# Antibody edits against the Acinetobacter tape measure protein

The target is the Acinetobacter tape measure protein: FTHNATRTDQAQSAMDSLSKSMAKGKIDADAWISIVTGADNVIADMAKTTGKSEAEIRKLGAEGKASLSDLIKTLIATRDENEKLANNMENSVADGFT

The starting antibody Fv, numbered sequentially along each chain (H: heavy, L: light, no prefix for target residues): VH: QVQLQQSGAELVRPGTSVKISCKASGYTFTRYVNGWVKQRPGHGLEWIGDIILGFRMINYNEKFKGKATLTADTSSSTAYMQLSSLTSEDSAVYFCATETFGIIYWGQGTTLTVSS VL: DIQMTQSSSSFSVSLGDRTTITCKASEDIYNYLAWFQQKPGNAPRLLISGASNLQTGVPSRFSGSGSGKDYTLSITSLQTEDVATYYCQQRYIDPYTFGGGTKLEIK

Folding the sequences together gives this model.
Amino acid sequence: FTHNATRTDQAQSAMDSLSKSMAKGKIDADAWISIVTGADNVIADMAKTTGKSEAEIRKLGAEGKASLSDLIKTLIATRDENEKLANNMENSVADGFT
Amino acid sequence: QVQLQQSGAELVRPGTSVKISCKASGYTFTRYVNGWVKQRPGHGLEWIGDIILGFRMINYNEKFKGKATLTADTSSSTAYMQLSSLTSEDSAVYFCATETFGIIYWGQGTTLTVSS
Amino acid sequence: DIQMTQSSSSFSVSLGDRTTITCKASEDIYNYLAWFQQKPGNAPRLLISGASNLQTGVPSRFSGSGSGKDYTLSITSLQTEDVATYYCQQRYIDPYTFGGGTKLEIK
């Protein structure tokens, strides 16, 4: 439960947890809870990306076995709903964009 | 309808560089992951790396760092892979692929032959 | 890196038979496993994702199973169009490694 958090606070916590997860290269269980709490429909959308059921995604996330790569691919596919997270996670990229 | 069209076969000499293109159509280029796979006879398939445009990320299999350089041009919806310092070990078929929500679309492959 | 081993590099199968192809990971991959079919001259085709999720347009005679380190692709009632090389790929941790492939031939 998250009785003392506002929706804006949940979104910020999700962004912080995603940023930390990208730096580590993995998503631990605490980061997973923060991310799915602060971002809409993540579990259902990851089920599409991974080919796993939502129940399996929930279980793997709780065990610290959610794939960071799959989460990032999911967020790209659902960009309109997660645009704030994507924009804040900007990384340096070799210049090939013209 | 999603399509990936790769540039044609290349016959090149050792020590040179080559740039393989992968032109995408039928989807919003920036919402997909654009990846590359190497296939040599007798060695199966190897993941080279990918570009994740929406996060401005490029991921490389460590084995291919320094060999492959991945870029993309959003205005032409084209992904590129440059291979440098070519040797006979680089002779292979190279595939581009794009992925969204677990669906993978493939280019037709580009055959690279490095010959002295 | 996670090593993916397909124990058989090739084998011959009679039309209409059931066959299985196995794939073993060097460590747990938590069902982050894909199966691809590839025919000569073509790109790979994704058949199964998440160890058991059959892709749209793939015939129902294909199925996937397994967990942990051990995974299986099954083909019931083999057809001539199923002659191909089959690859597993772990999609858990980069580099996303493939198995060496298993080539099916018709007896």

All structures and binding effects here are computed estimates, untested by experiment.

## The heavy-chain loops and their light-chain partners

In trial 1, does H:F55→Y/H:T100→F/L:G50→W give a better, worse or equivalent binder?

A far worse one is predicted, so the starting design remains the incumbent, the best so far. Originally, H:F55 lies against M22, I72, L75, I76, A86 and M89, H:T100 grazes A77, and L:G50 shares a backbone hydrogen bond with T50. The variant cannot be placed reliably. All three edits add bulk, so crowding is plausible.

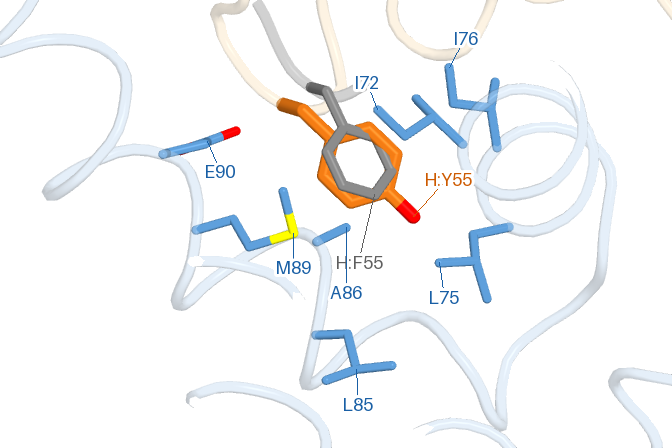
H:F55→Y near I72, I76 and M89, with the old side chain gray, the new one orange and target residues blue. In every panel, a dashed line is a polar contact in that particular model; the discussion ignores those that don't recur across predictions.

Does H:G54→F/H:G102→E, trial 2, damage binding?

It does; predicted binding suffers badly. H:G54 sits at the edge of I76 and A86, and H:G102 skims K48 and T49. No dependable complex emerges after the edits. Glycine permits tight turns and close approach, which larger residues may prevent.

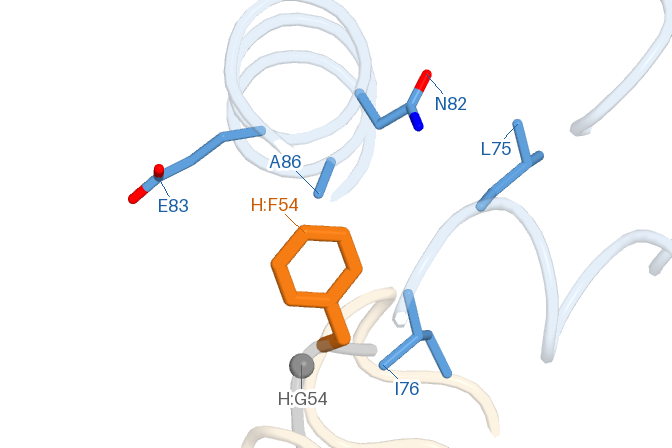
H:G54→F beside L75, I76 and A86.

Is binding lower or higher after trial 3, H:I52→L/H:F55→W/L:R91→K?

Much lower, by prediction. H:I52 and H:F55 share the hydrophobic surface of I72 and I76, while L:R91 sits near the like charge of K73. Lysine keeps that charge and tryptophan needs more room, but the new arrangement is too uncertain to reveal a cause.

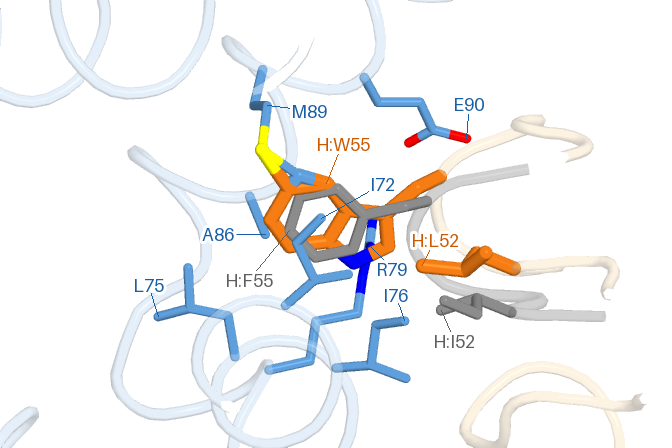
H:I52→L/H:F55→W near I72, I76 and M89.

How would you describe the impact of trial 4, L:N31→E/L:G50→R?

Negative, most likely. The original residues make backbone hydrogen bonds to K52 and T50, respectively; neither replacement holds a steady contact. The modeled antibody shifts, H:E99 loses its packing against K73, and H:R31 approaches the like-charged R79. New contacts with L68 and K52 apparently do not compensate.

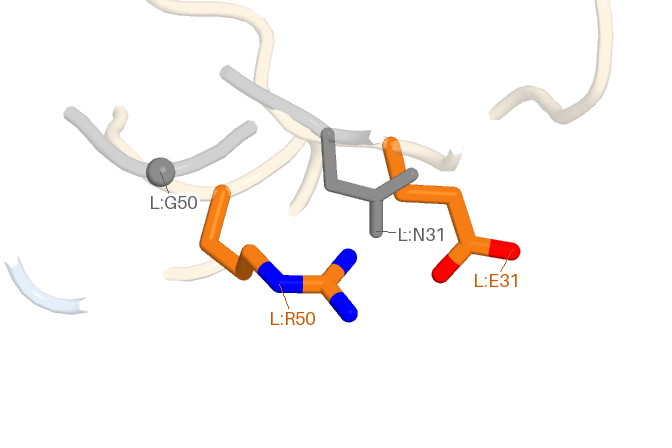
L:N31→E/L:G50→R, with the old binder overlaid on the new pose and no target residue near enough to draw.

Would trial 5, H:R56→Q/H:T100→P/L:Y30→D, disrupt binding?

Yes, severe disruption is predicted, with no trustworthy placement. Both heavy-chain residues start with only glancing contacts, whereas L:Y30 rests against L60 and K65. Aspartate removes that aromatic surface and proline may distort CDR-H3; either could matter.

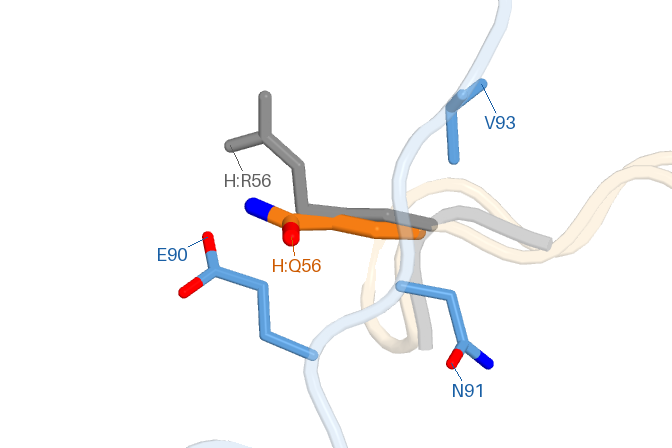
H:R56→Q near E90, N91 and V93, with the variant overlaid on the earlier pose.

Is the binder better, worse or equivalent with trial 6, H:I52→V/H:F101→V?

Far worse, as modeled. H:I52 meets I72 and I76, and H:F101 spans D45, K48, A77 and T78. Valine may be too short at one or both sites, though the variant's contacts cannot be established.

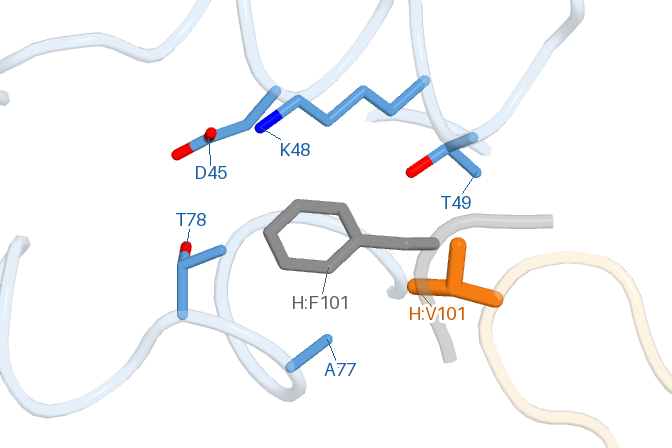
H:F101→V among D45, K48, A77 and T78.

Does trial 7, H:F55→L/H:G102→L, harm binding?

It does; computed binding falls steeply, and the position on the target becomes uncertain. Leucine keeps the hydrophobic character that H:F55 presents to I72 and I76, but adds a side chain where H:G102 passes K48 and T49. Lost ring contacts and new crowding are both possible.

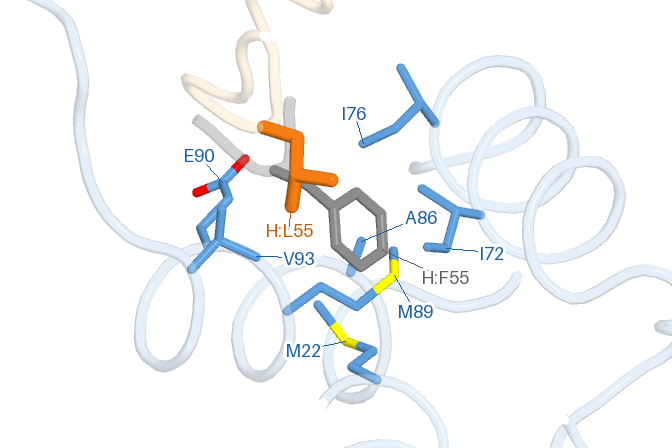
H:F55→L near M22, I72, I76 and M89.

## The aromatic residues and the contacts around K73

Does trial 8, L:Y32→K/L:Y92→L, leave binding lower or higher?

Far lower is the prediction, without a reliable structure. L:Y32 nestles against K52, L60 and S67 and hydrogen-bonds to the backbones of K65 and S67; L:Y92 only brushes those last two. Replacing the better-connected ring with a positive charge near two target lysines seems the likelier problem.

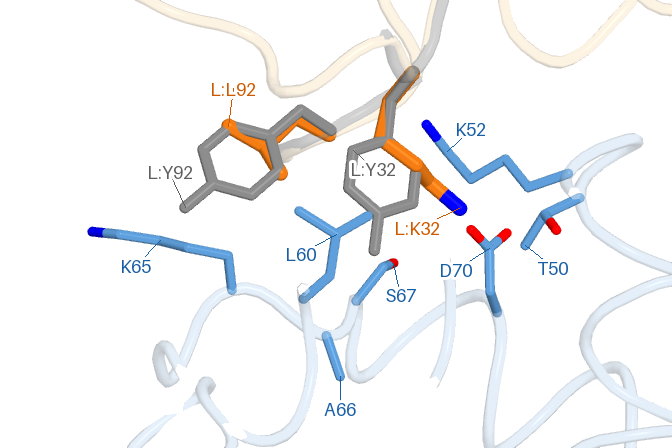
L:Y32→K/L:Y92→L near K52, L60, K65 and S67, with the variant overlaid on the earlier pose.

What is the impact of trial 9, H:F55→Y/H:F101→Y/L:Y92→D?

Negative, according to the model, which docks the antibody differently. H:Y55 leaves the I72 and I76 patch for K48, T49, A77 and E81, roughly where H:F101 used to sit, while H:Y101 finds no lasting contact. L:D92 forms a salt bridge with K26, so gaining an ion pair need not improve a whole interface.

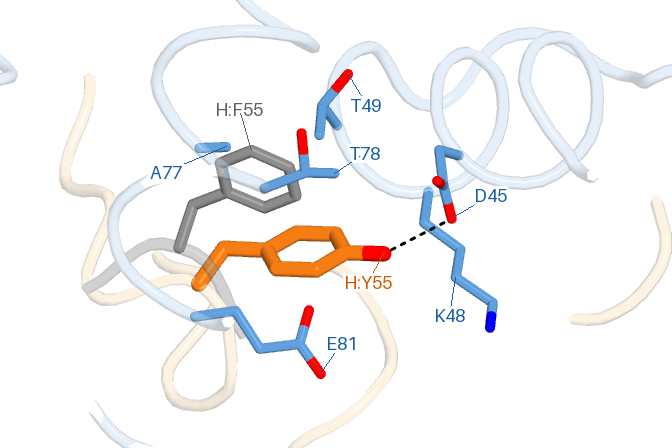
H:F55→Y near K48, T49, A77 and E81, with the old binder overlaid on the new pose.

Would H:G54→L/H:F101→W/L:G50→D, trial 10, disrupt binding?

Yes, a large loss is expected. The edits enlarge the ring against K48 and A77 and replace glycines beside I76 and T50. Lack of space is a reasonable guess, but there is no credible complex to check it against.

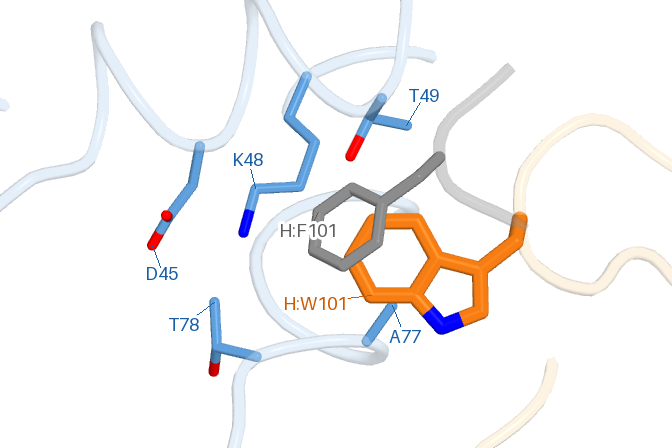
H:F101→W among D45, K48, A77 and T78.

Does trial 11, H:G54→Y/H:E99→D, yield a better, worse or equivalent binder?

A much worse one is predicted, with its orientation unresolved. H:E99 forms a salt bridge with K73, and aspartate, one carbon shorter, may not reach. Alternatively, tyrosine may not fit where H:G54 approaches I76 and A86. All three replacements of this glycine fare badly, though always alongside other edits.

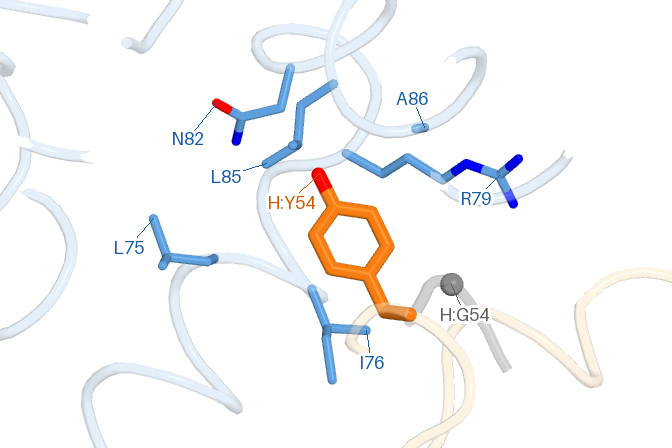
H:G54→Y beside I76, R79 and A86.

Does H:F55→Y/L:Y32→H/L:Y96→H, trial 12, damage binding?

It does; predicted binding suffers. The antibody shifts, and H:Y55 trades the hydrophobic patch for E90. L:H32 keeps K52 but hydrogen-bonds to E56 instead of the K65 and S67 backbones, while L:H96 loses the bond to S69 and merely grazes D70. The new contacts appear to be a poor exchange.

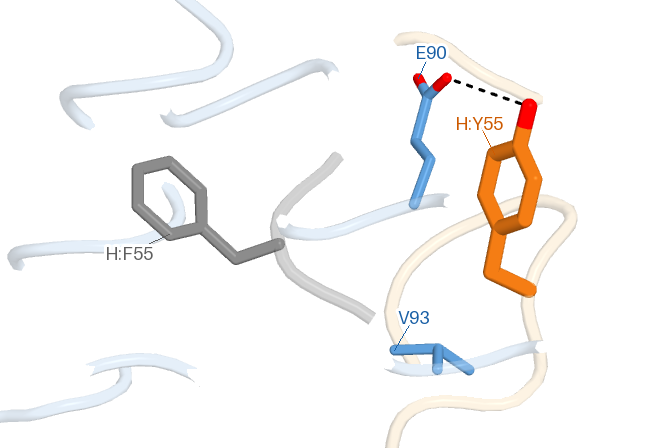
H:F55→Y near E90 and V93, with the old binder overlaid on the new pose.

## The helical face and the neighboring loops

Is binding lower or higher after trial 13, H:F101→L/L:Y92→F?

Higher, by prediction, and both edits enter the incumbent. H:L101 keeps K48, A77 and T78 while giving up D45, and L:F92 still only brushes K65 and S67. Elsewhere, H:F55 leaves M22, I72 and L75 and gains E90, and H:M57 gains V93. Leucine may let the heavy chain settle more comfortably, but neither edit is tested alone.

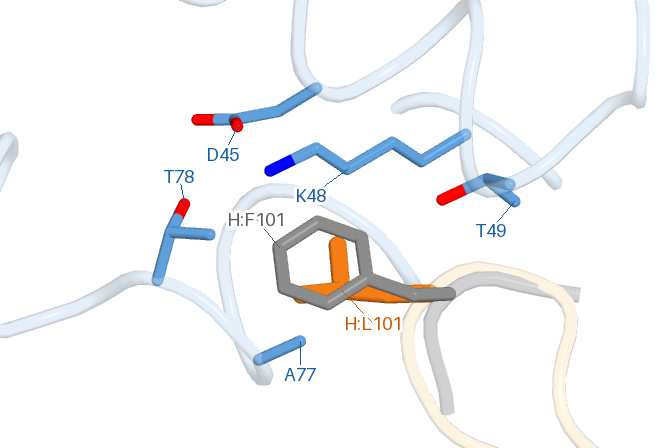
H:F101→L among D45, K48, A77 and T78.

How would you describe the effect of trial 14, H:M57→F/L:Y32→W, on this incumbent?

Strongly negative, most likely. H:F57 keeps I72 and exchanges V93 for M22 and L68. L:W32 retains K52 and L60 but lacks tyrosine's hydrogen bonds to K65 and S67. The modeled antibody shifts, losing the H:R31 salt bridge with D80 and the L:G50 bond with T50. The larger side chains may fit only at the expense of these polar contacts.

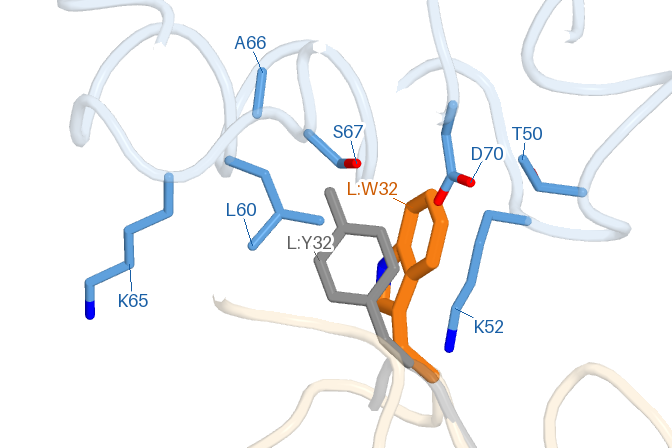
L:Y32→W near T50, K52, L60 and D70.

Would trial 15, L:N31→Y/L:Y32→E/L:S49→T, disrupt binding?

Yes, predicted binding drops sharply, and no convincing placement remains. In the incumbent, L:N31 makes a backbone hydrogen bond to K52, and L:S49 skims T50 and G51. Glutamate might complement the nearby lysines, but cannot reproduce the ring of L:Y32 against L60. With either charge faring badly here, tyrosine's shape and hydroxyl may matter more.

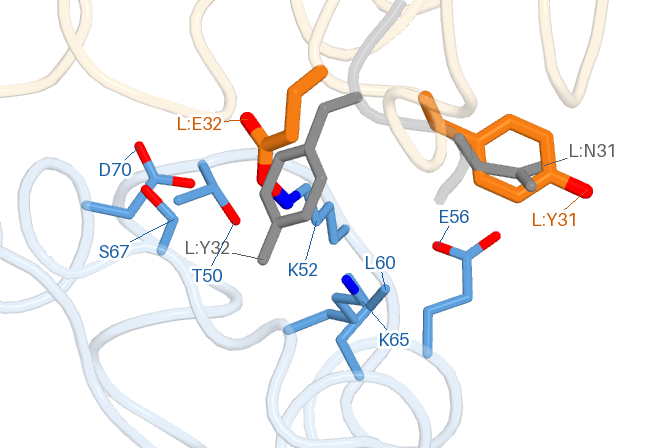
L:N31→Y/L:Y32→E near K52, L60, K65 and S67.

Does trial 16, H:I52→L/H:F55→E/L:S49→T, give a better, worse or equivalent binder?

A better one is predicted, and all three edits join the incumbent. H:L52 reaches both I72 and I76, where isoleucine by now meets only I76. H:E55 has no steady contact, giving up phenylalanine's hold on I76, R79 and E90, and framework residue L:T49 stays at the margin of T50 and G51.

Leucine's different branching may improve packing, and glutamate tolerates solvent well, but the credit cannot be divided. H:I52→L and L:S49→T also occur in trials 3 and 15, respectively, so a poor combination does not rule out each of its members.

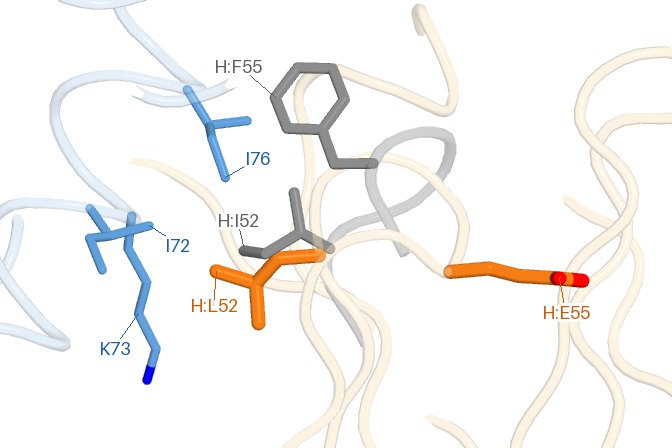
H:I52→L/H:F55→E with I72, K73 and I76, the old binder overlaid on the new pose.

Does trial 17, H:L101→I/L:Y30→W, damage binding?

It does; computed binding weakens, and the incumbent stays. H:I101 still meets K48, A77 and T78, while L:W30 keeps L60, K65 and the backbone bond to K52. These unchanged contacts do not explain the loss.

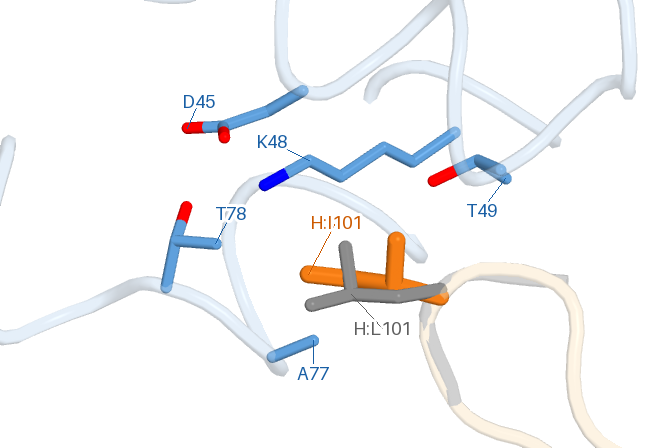
H:L101→I among K48, A77 and T78.

## The whole interface

The best design comes from trial 16, carries H:I52→L/H:F55→E/H:F101→L/L:S49→T/L:Y92→F, and is predicted to bind far better than the start, with a confidently modeled interface.

Its sequence: VH: QVQLQQSGAELVRPGTSVKISCKASGYTFTRYVNGWVKQRPGHGLEWIGDILLGERMINYNEKFKGKATLTADTSSSTAYMQLSSLTSEDSAVYFCATETLGIIYWGQGTTLTVSS VL: DIQMTQSSSSFSVSLGDRTTITCKASEDIYNYLAWFQQKPGNAPRLLITGASNLQTGVPSRFSGSGSGKDYTLSITSLQTEDVATYYCQQRFIDPYTFGGGTKLEIK

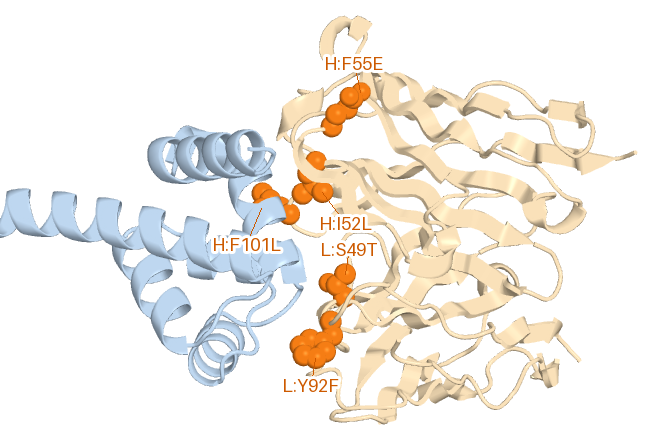
The final complex, with the target pale blue, the binder pale orange and side chains that differ from the start as orange spheres.

On the target's helices, the predictions favor medium-sized hydrophobic side chains: H:L52 against I72 and I76, H:M57 against M22, I72 and V93, and H:L101 against K48, A77 and T78. Salt bridges from H:E99 to K73 and H:R31 to D80 accompany them. The ring of H:F55, despite its extensive starting contacts, is dispensable in the final setting.

Along the target's loops, they favor keeping the tyrosines L:Y30 and L:Y32 around L60, and the backbone hydrogen bonds from L:Y30 and L:N31 to K52 and from L:G50 to T50. Nearby, L:Y96 supplies a hydrogen bond to S69.

They argue against replacing the glycines H:G54, H:G102 and L:G50, shortening H:E99, or introducing tryptophan at the contact sites tried. Because every trial combines edits, each of these preferences remains an inference.